Interviewer: A glutamate on one of the target's loops meets two binder arginines, one through its side chain and one through its backbone. The target is pyruvate kinase from Bacillales, possibly a single domain of it.

Its sequence is: MNSHKYTLDRYEGDYAIFLKRPDELEQLRIHKQNLGQELEEGVIVQITEDGKGYTIELLQEDTKNAKKQINDLINELKNKNK

The starting 66-residue minibinder is: MSAIELFEEFLKDAGITKREFRRMSERDAVELALEFRERQEKKGKDISDAKLQRMIAFAIARYLKQ

Folding the sequences together gives this model.
């Protein structure tokens, strides 16, 4: 049983393309019908493979924390250059 | 458009290499990315804050935190 954190990078056709954290070098493709829920690009998920398929858990706190750091910089620097 | 495709456009627009990007701070990377978005918007290409954030997060993960 393998369990790793991924970022949902994009959709390509009927496939969701996840990039393995922390370095986002490794890709995992999962068909939309196997996701079990609608996921927004940029969310962080835990994906567990157990030999029968994938279990995908949305990590809301991880998602929030990852976006906050960079969004805070974006917002700060946008106002600086007005 | 994928995060890597947008990042490659960003590097080309900024005139820097991946090696040069790896030496940047996160703050400098965000500042340069905002300049990139402004130039793209003047060309009629809209890049949302969400898409910009995703590109920067991807680039930091792949190139800055190694």
């Amino acid at each position: 049983m393998n369990s790793h954190k991924y970022t949902l990078d994009r959709y390509e056709g009927d496939y969701a393309i996840f990039l393995k954290r922390p370095d986002e070098l490794e890709q995992l493709r999962i068909h939309k019908q196997n996701l079990g829920q609608e996921l927004e690009e940029g969310v962080i998920v835990q994906i567990t493979e157990d030999g029968k398929g994938y279990t995908i858990e949305l990590l809301q706190e991880d998602t929030k924390n990852a976006k906050k750091q960079i969004n805070d910089l974006i917002n700060e620097l946008k106002n600086k250059n007005k | 458009m994928s995060a890597i495709e947008l990042f490659e456009e960003f590097l080309k627009d900024a005139g820097i290499t991946k090696r040069e990007f790896r030496r940047m701070s996160e703050r400098d990377a965000v500042e340069l990315a905002l300049e990139f978005r402004e130039r793209q918007e003047k060309k009629g290409k809209d890049i949302s804050d969400a898409k910009l954030q995703r590109m920067i997060a991807f680039a930091i993960a792949r190139y800055l935190k190694q």

How are changes to it judged?

Designer: Each candidate is compared with the current lead, the best design so far. Structures and verdicts alike come from predictions of the interface, with no measured affinities behind them. Your glutamate is the target's E24, in a region of loops and strands facing binder helix 4. Binder helices 3 and 4 also lie against a target helix.

Interviewer: What does K51Y do, in binder helix 4?

Designer: It underperforms in silico by a wide margin. The lysine has no consistent target partner, yet with tyrosine the binder cannot be placed reliably. The contacts don't explain this.

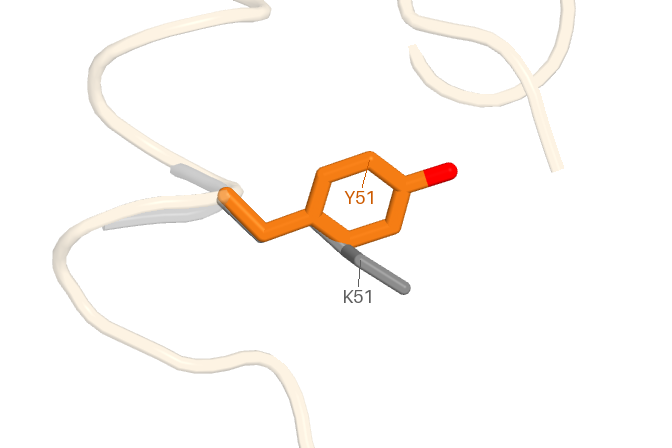
K51Y is overlaid on the earlier design's pose, with the old side chain gray and the new one orange; target residues, blue in close-ups, are too distant to appear. These views use one predicted model apiece and draw its polar contacts as dashes; the text goes by what most predictions agree on, which may be fewer bonds.

Interviewer: And A57F, further along that helix?

Designer: The modelled interface deteriorates sharply. Alanine just grazes the target's I70, and with phenylalanine no dependable arrangement emerges. There is probably too little room for a ring so near the target helix.

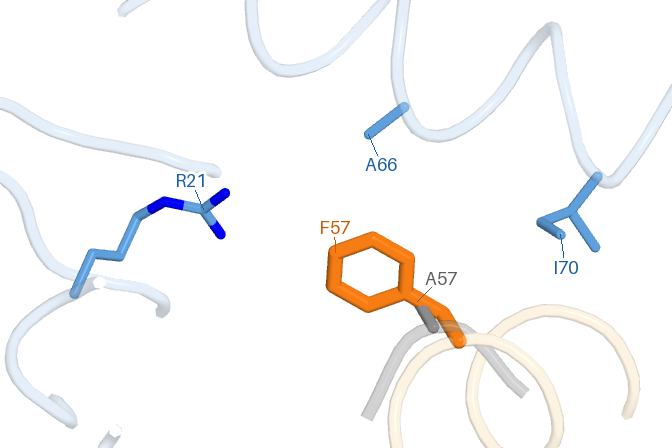
A57F is shown with target residues R21, A66 and I70.

Interviewer: How does V30A fare, in helix 3?

Designer: The modelled interaction gets weaker. Valine nestles against the target's L73, I74 and L77, whereas alanine reaches only L73. The binder also loses the hydrogen bond from E26 to target Q69, and the packing of Q53 on target K67 and I60 on target I70. A methyl group seems too small to cover this hydrophobic patch.

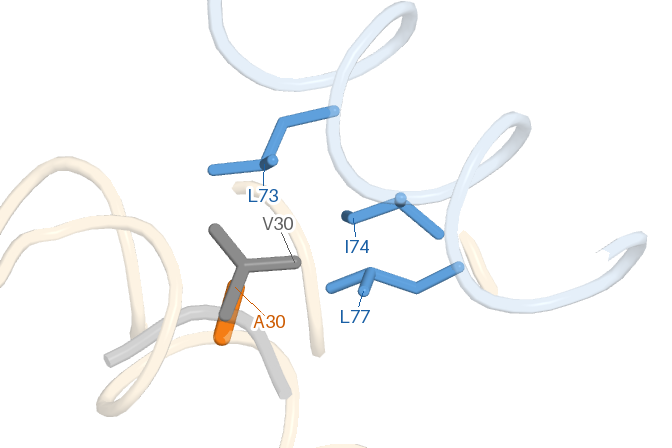
V30A appears beside the target's L73, I74 and L77.

Interviewer: What about L32A, two residues along?

Designer: It performs about the same in silico and is not kept. Neither leucine nor alanine has a lasting contact with the target, which may be why trimming this side chain matters so little.

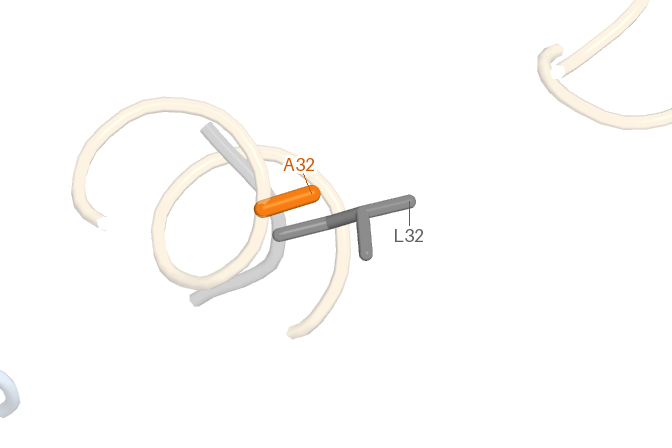
L32A is shown, with no target residue near enough to draw.

Interviewer: What comes of E26V, also in helix 3?

Designer: The modelled interface improves, and this candidate becomes the current lead. Glutamate's hydrogen bond to the target's Q69 gives way to valine resting against target L73. Covering a leucine with a nonpolar side chain is plausibly worth more than a hydrogen bond that must compete with water.

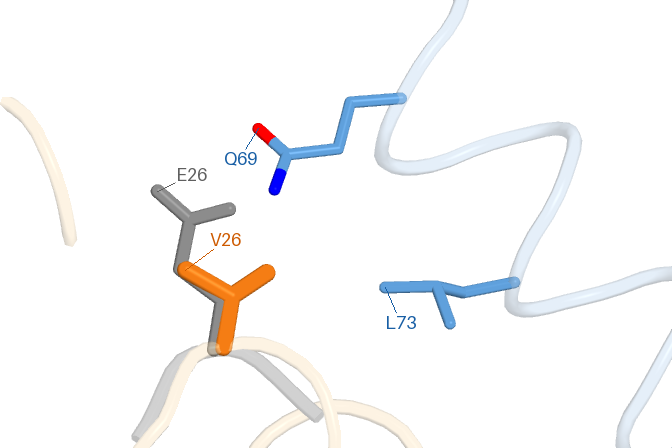
E26V is drawn with the target's Q69 and L73.

Interviewer: With that valine in place, what does V30A do?

Designer: It falls far below the current lead in silico. Again alanine keeps the target's L73 and gives up I74 and L77. Binder R27 also comes away from target L73, and I60 from target I70. A salt bridge from binder E31 to target K80 and packing of binder I56 on target I74 appear, but do not compensate. Both backgrounds suggest that position 30 needs valine's bulk.

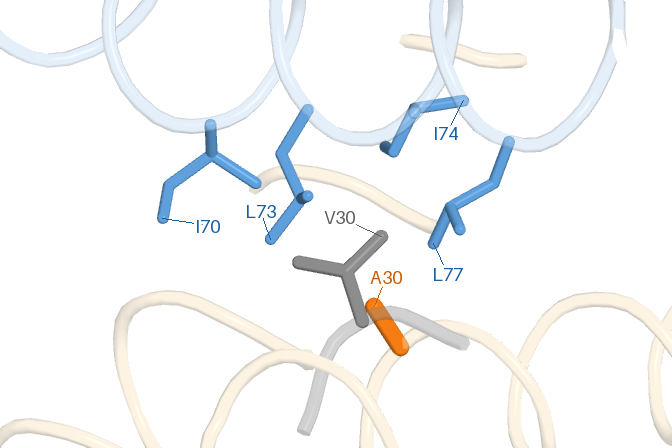
V30A is shown among target residues I70, L73, I74 and L77.

Interviewer: How about Q53I, in helix 4?

Designer: The modelled interaction gets much weaker. Glutamine lies along the target's K67 and I70, while the isoleucine candidate has no trustworthy placement. Isoleucine branches close to the backbone and has no polar tip, so it may fit poorly where a slender, flexible glutamine fits well.

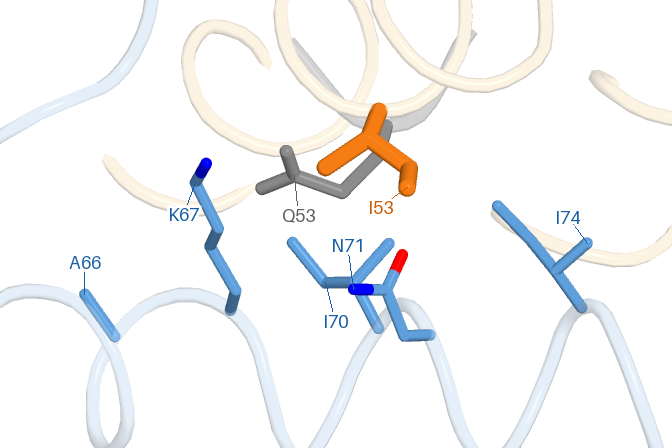
Q53I is overlaid on the earlier design's pose, near target A66, K67, I70, N71 and I74.

Interviewer: And L34F, back in helix 3?

Designer: This candidate underperforms heavily in silico. Both side chains sit against the target's L77 and K78, so the contacts alone give no reason. Perhaps a flat, rigid ring matches that surface less well than leucine does.

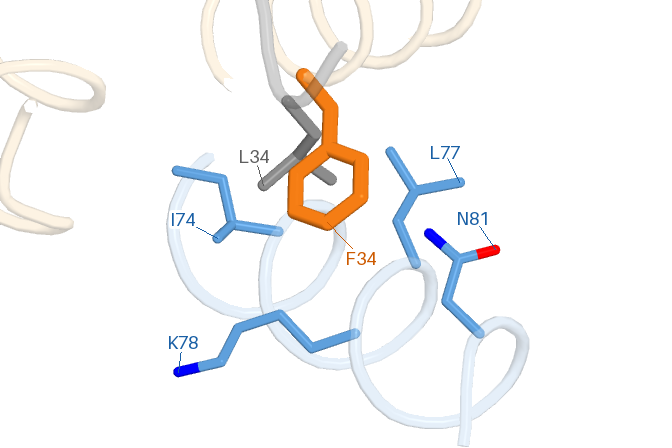
L34F appears with the target's I74, L77, K78 and N81.

Interviewer: What happens with K51N, in helix 4?

Designer: The modelled interface deteriorates greatly. Lysine still has no regular target contact, and asparagine leaves the binder's position uncertain. Since a large and a small neutral replacement both fare poorly, the positive charge may matter, possibly through attraction to the target's nearby E41.

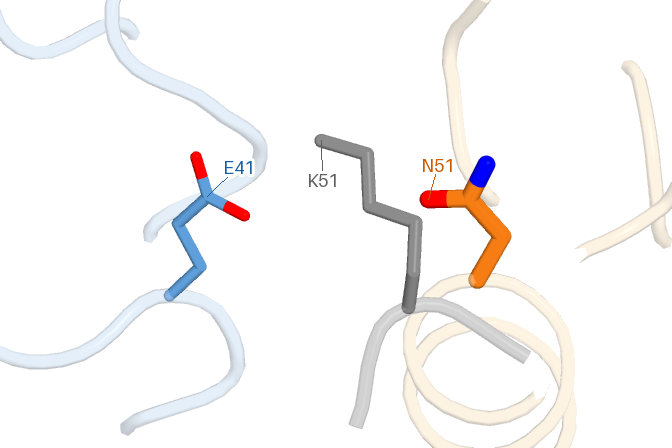
K51N is shown with target residue E41.

Interviewer: What does Q40E do, in helix 3?

Designer: The modelled interaction is essentially unchanged, so the current lead stays. Neither residue holds a contact with the target, and the added charge presumably sits too far away to count.

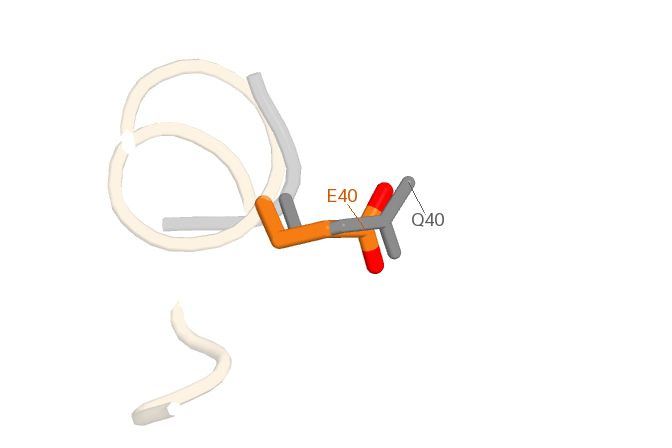
Q40E is pictured, with no target residue in drawing range.

Interviewer: And the charge reversal R27E, earlier in that helix?

Designer: It underperforms in silico. Arginine lays its long stem on the target's L73 and L77 and forms a salt bridge with E76, though it also sits near the positive K80. Glutamate only brushes L77. Binder L34 loses its packing on target L77 and K78, and binder R37 is no longer near K78. Binder Q53 gains a hydrogen bond to target N71 and A57 settles on target I70, without making up the loss. Arginine seems to suit this spot by supplying both nonpolar surface and a countercharge.

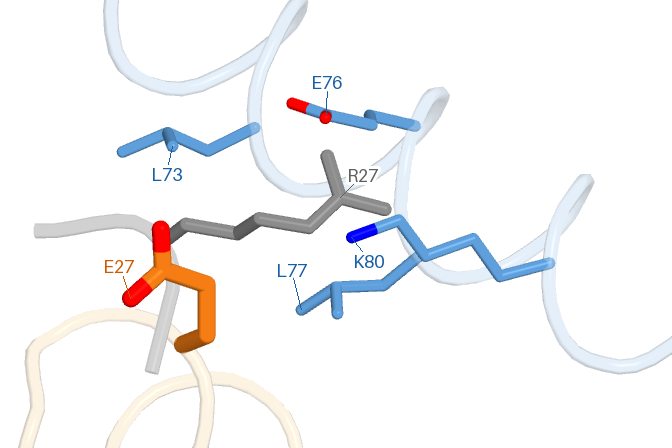
R27E is drawn beside target L73, E76, L77 and K80.

Interviewer: How does R37W turn out, also in helix 3?

Designer: The modelled interaction becomes far weaker. Arginine sits close to the target's K78, a pairing of like charges that looks unfavorable. Tryptophan removes it but finds no stable contact of its own, and the salt bridge from binder D49 to K78 disappears, although binder I56 gains packing on target I74. Losing that bridge may cost more than relieving the repulsion saves.

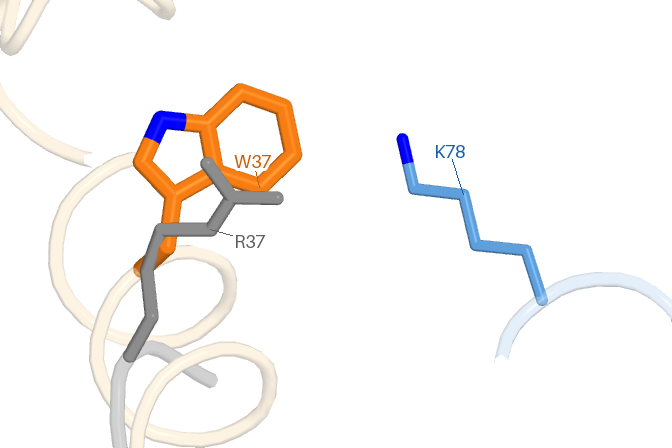
R37W is shown with the target's K78.

Interviewer: What about R54H, in helix 4?

Designer: The modelled interface deteriorates severely. Arginine forms salt bridges with the target's D9 and E24, and with histidine the prediction finds no convincing docking. Histidine is shorter and mostly uncharged at neutral pH, so it probably cannot hold this acidic pair.

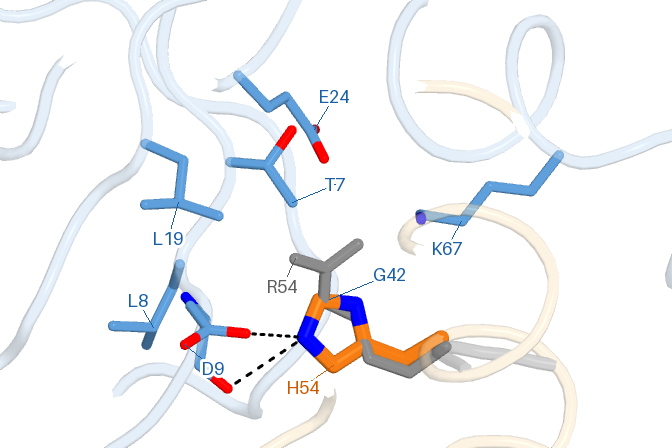
R54H is shown amid target residues including T7, D9, L19 and E24.

Interviewer: And its neighbor, with Q53A?

Designer: That candidate underperforms the current lead in silico. Glutamine's packing on the target's K67 and I70 dwindles to glancing contact with I70, N71 and I74, and binder I60 loses its hold on I70. Alanine is probably too short, though it costs less than isoleucine, which suggests that shape matters here as well as reach.

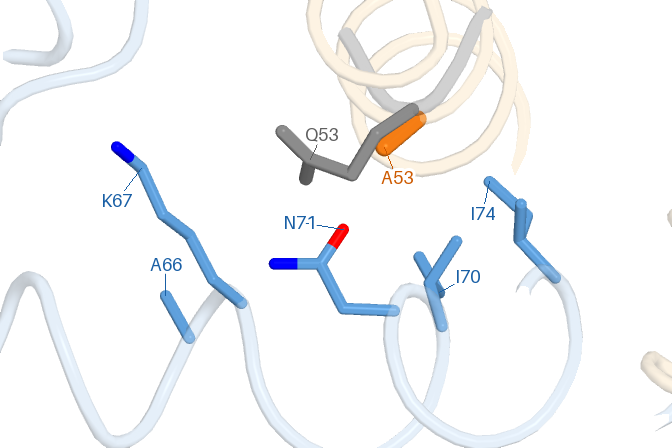
Q53A appears with target A66, K67, I70, N71 and I74.

Interviewer: What does I4E do, over in helix 1?

Designer: It outperforms in silico and is carried forward with E26V as the current lead. Neither isoleucine nor glutamate makes a persistent target contact, but binder D49 now rests against the target's I74. The effect looks indirect, perhaps through a small shift in how the binder sits, and the contacts do not establish a cause.

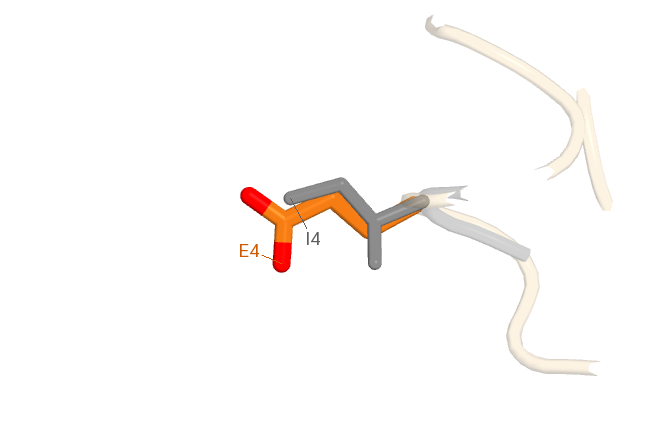
I4E is shown, with no target residue close enough to include.

Interviewer: And V26I, in helix 3?

Designer: The modelled interface holds level, and valine stays. Both residues lie against the target's Q69 and L73, so the extra carbon apparently adds little.

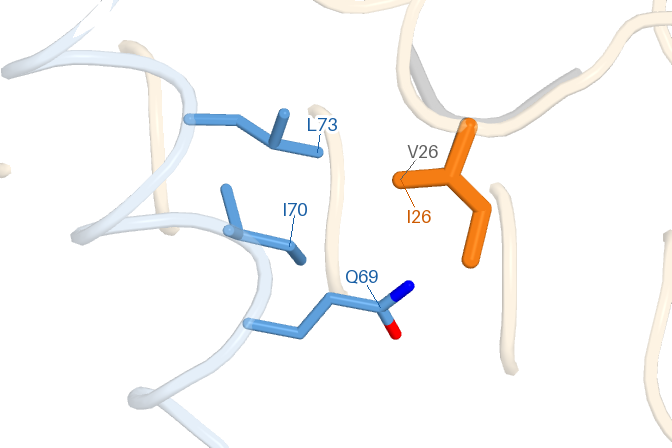
V26I is drawn with the target's Q69, I70 and L73.

Interviewer: Which design comes out best overall?

Designer: The one carrying the substitutions I4E and E26V. It far outperforms the starting design in silico, and its interface is predicted with confidence.

Its sequence is: MSAEELFEEFLKDAGITKREFRRMSVRDAVELALEFRERQEKKGKDISDAKLQRMIAFAIARYLKQ

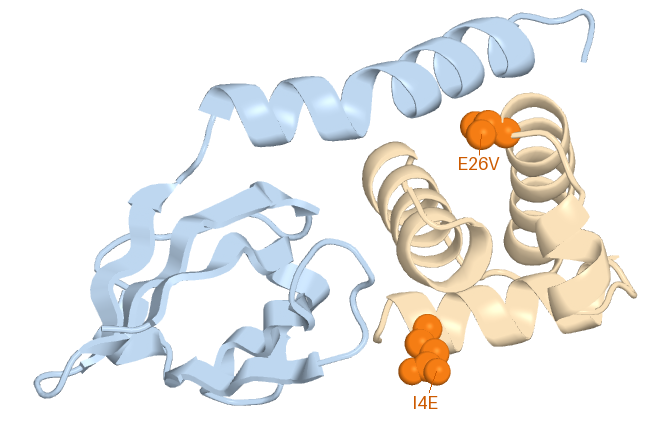
The whole final complex is shown with the target pale blue, the binder pale orange and the side chains changed by I4E and E26V as orange spheres.

Interviewer: So what does this target want from a binder?

Designer: The predictions favor closely fitted aliphatic side chains along the target's hydrophobic stripe of I70, L73, I74 and L77. On the binder, that means valine or isoleucine at 26, valine at 30 and leucine at 34, alongside a flexible glutamine at 53 and a small alanine at 57. Binder I56 and I60 also cover target I70, while F58, A61 and R62 meet the region around target E24, though no substitution tests these.

Around the stripe they favor complementary charges: binder R27 with target E76, binder D49 with target K78, and binder R54 with target D9 and E24. They also favor keeping binder K51, which forms a salt bridge with target E41 in the final model, and R37, despite its positive neighbor. Glutamate is preferred to isoleucine at binder position 4, for reasons that remain unclear.

On the binder, the predictions disfavor shrinking 30 or 53 to alanine, placing isoleucine at 53, adding aromatic bulk at 34, 37 or 57, and giving up the positive side chains at 27, 51 or 54.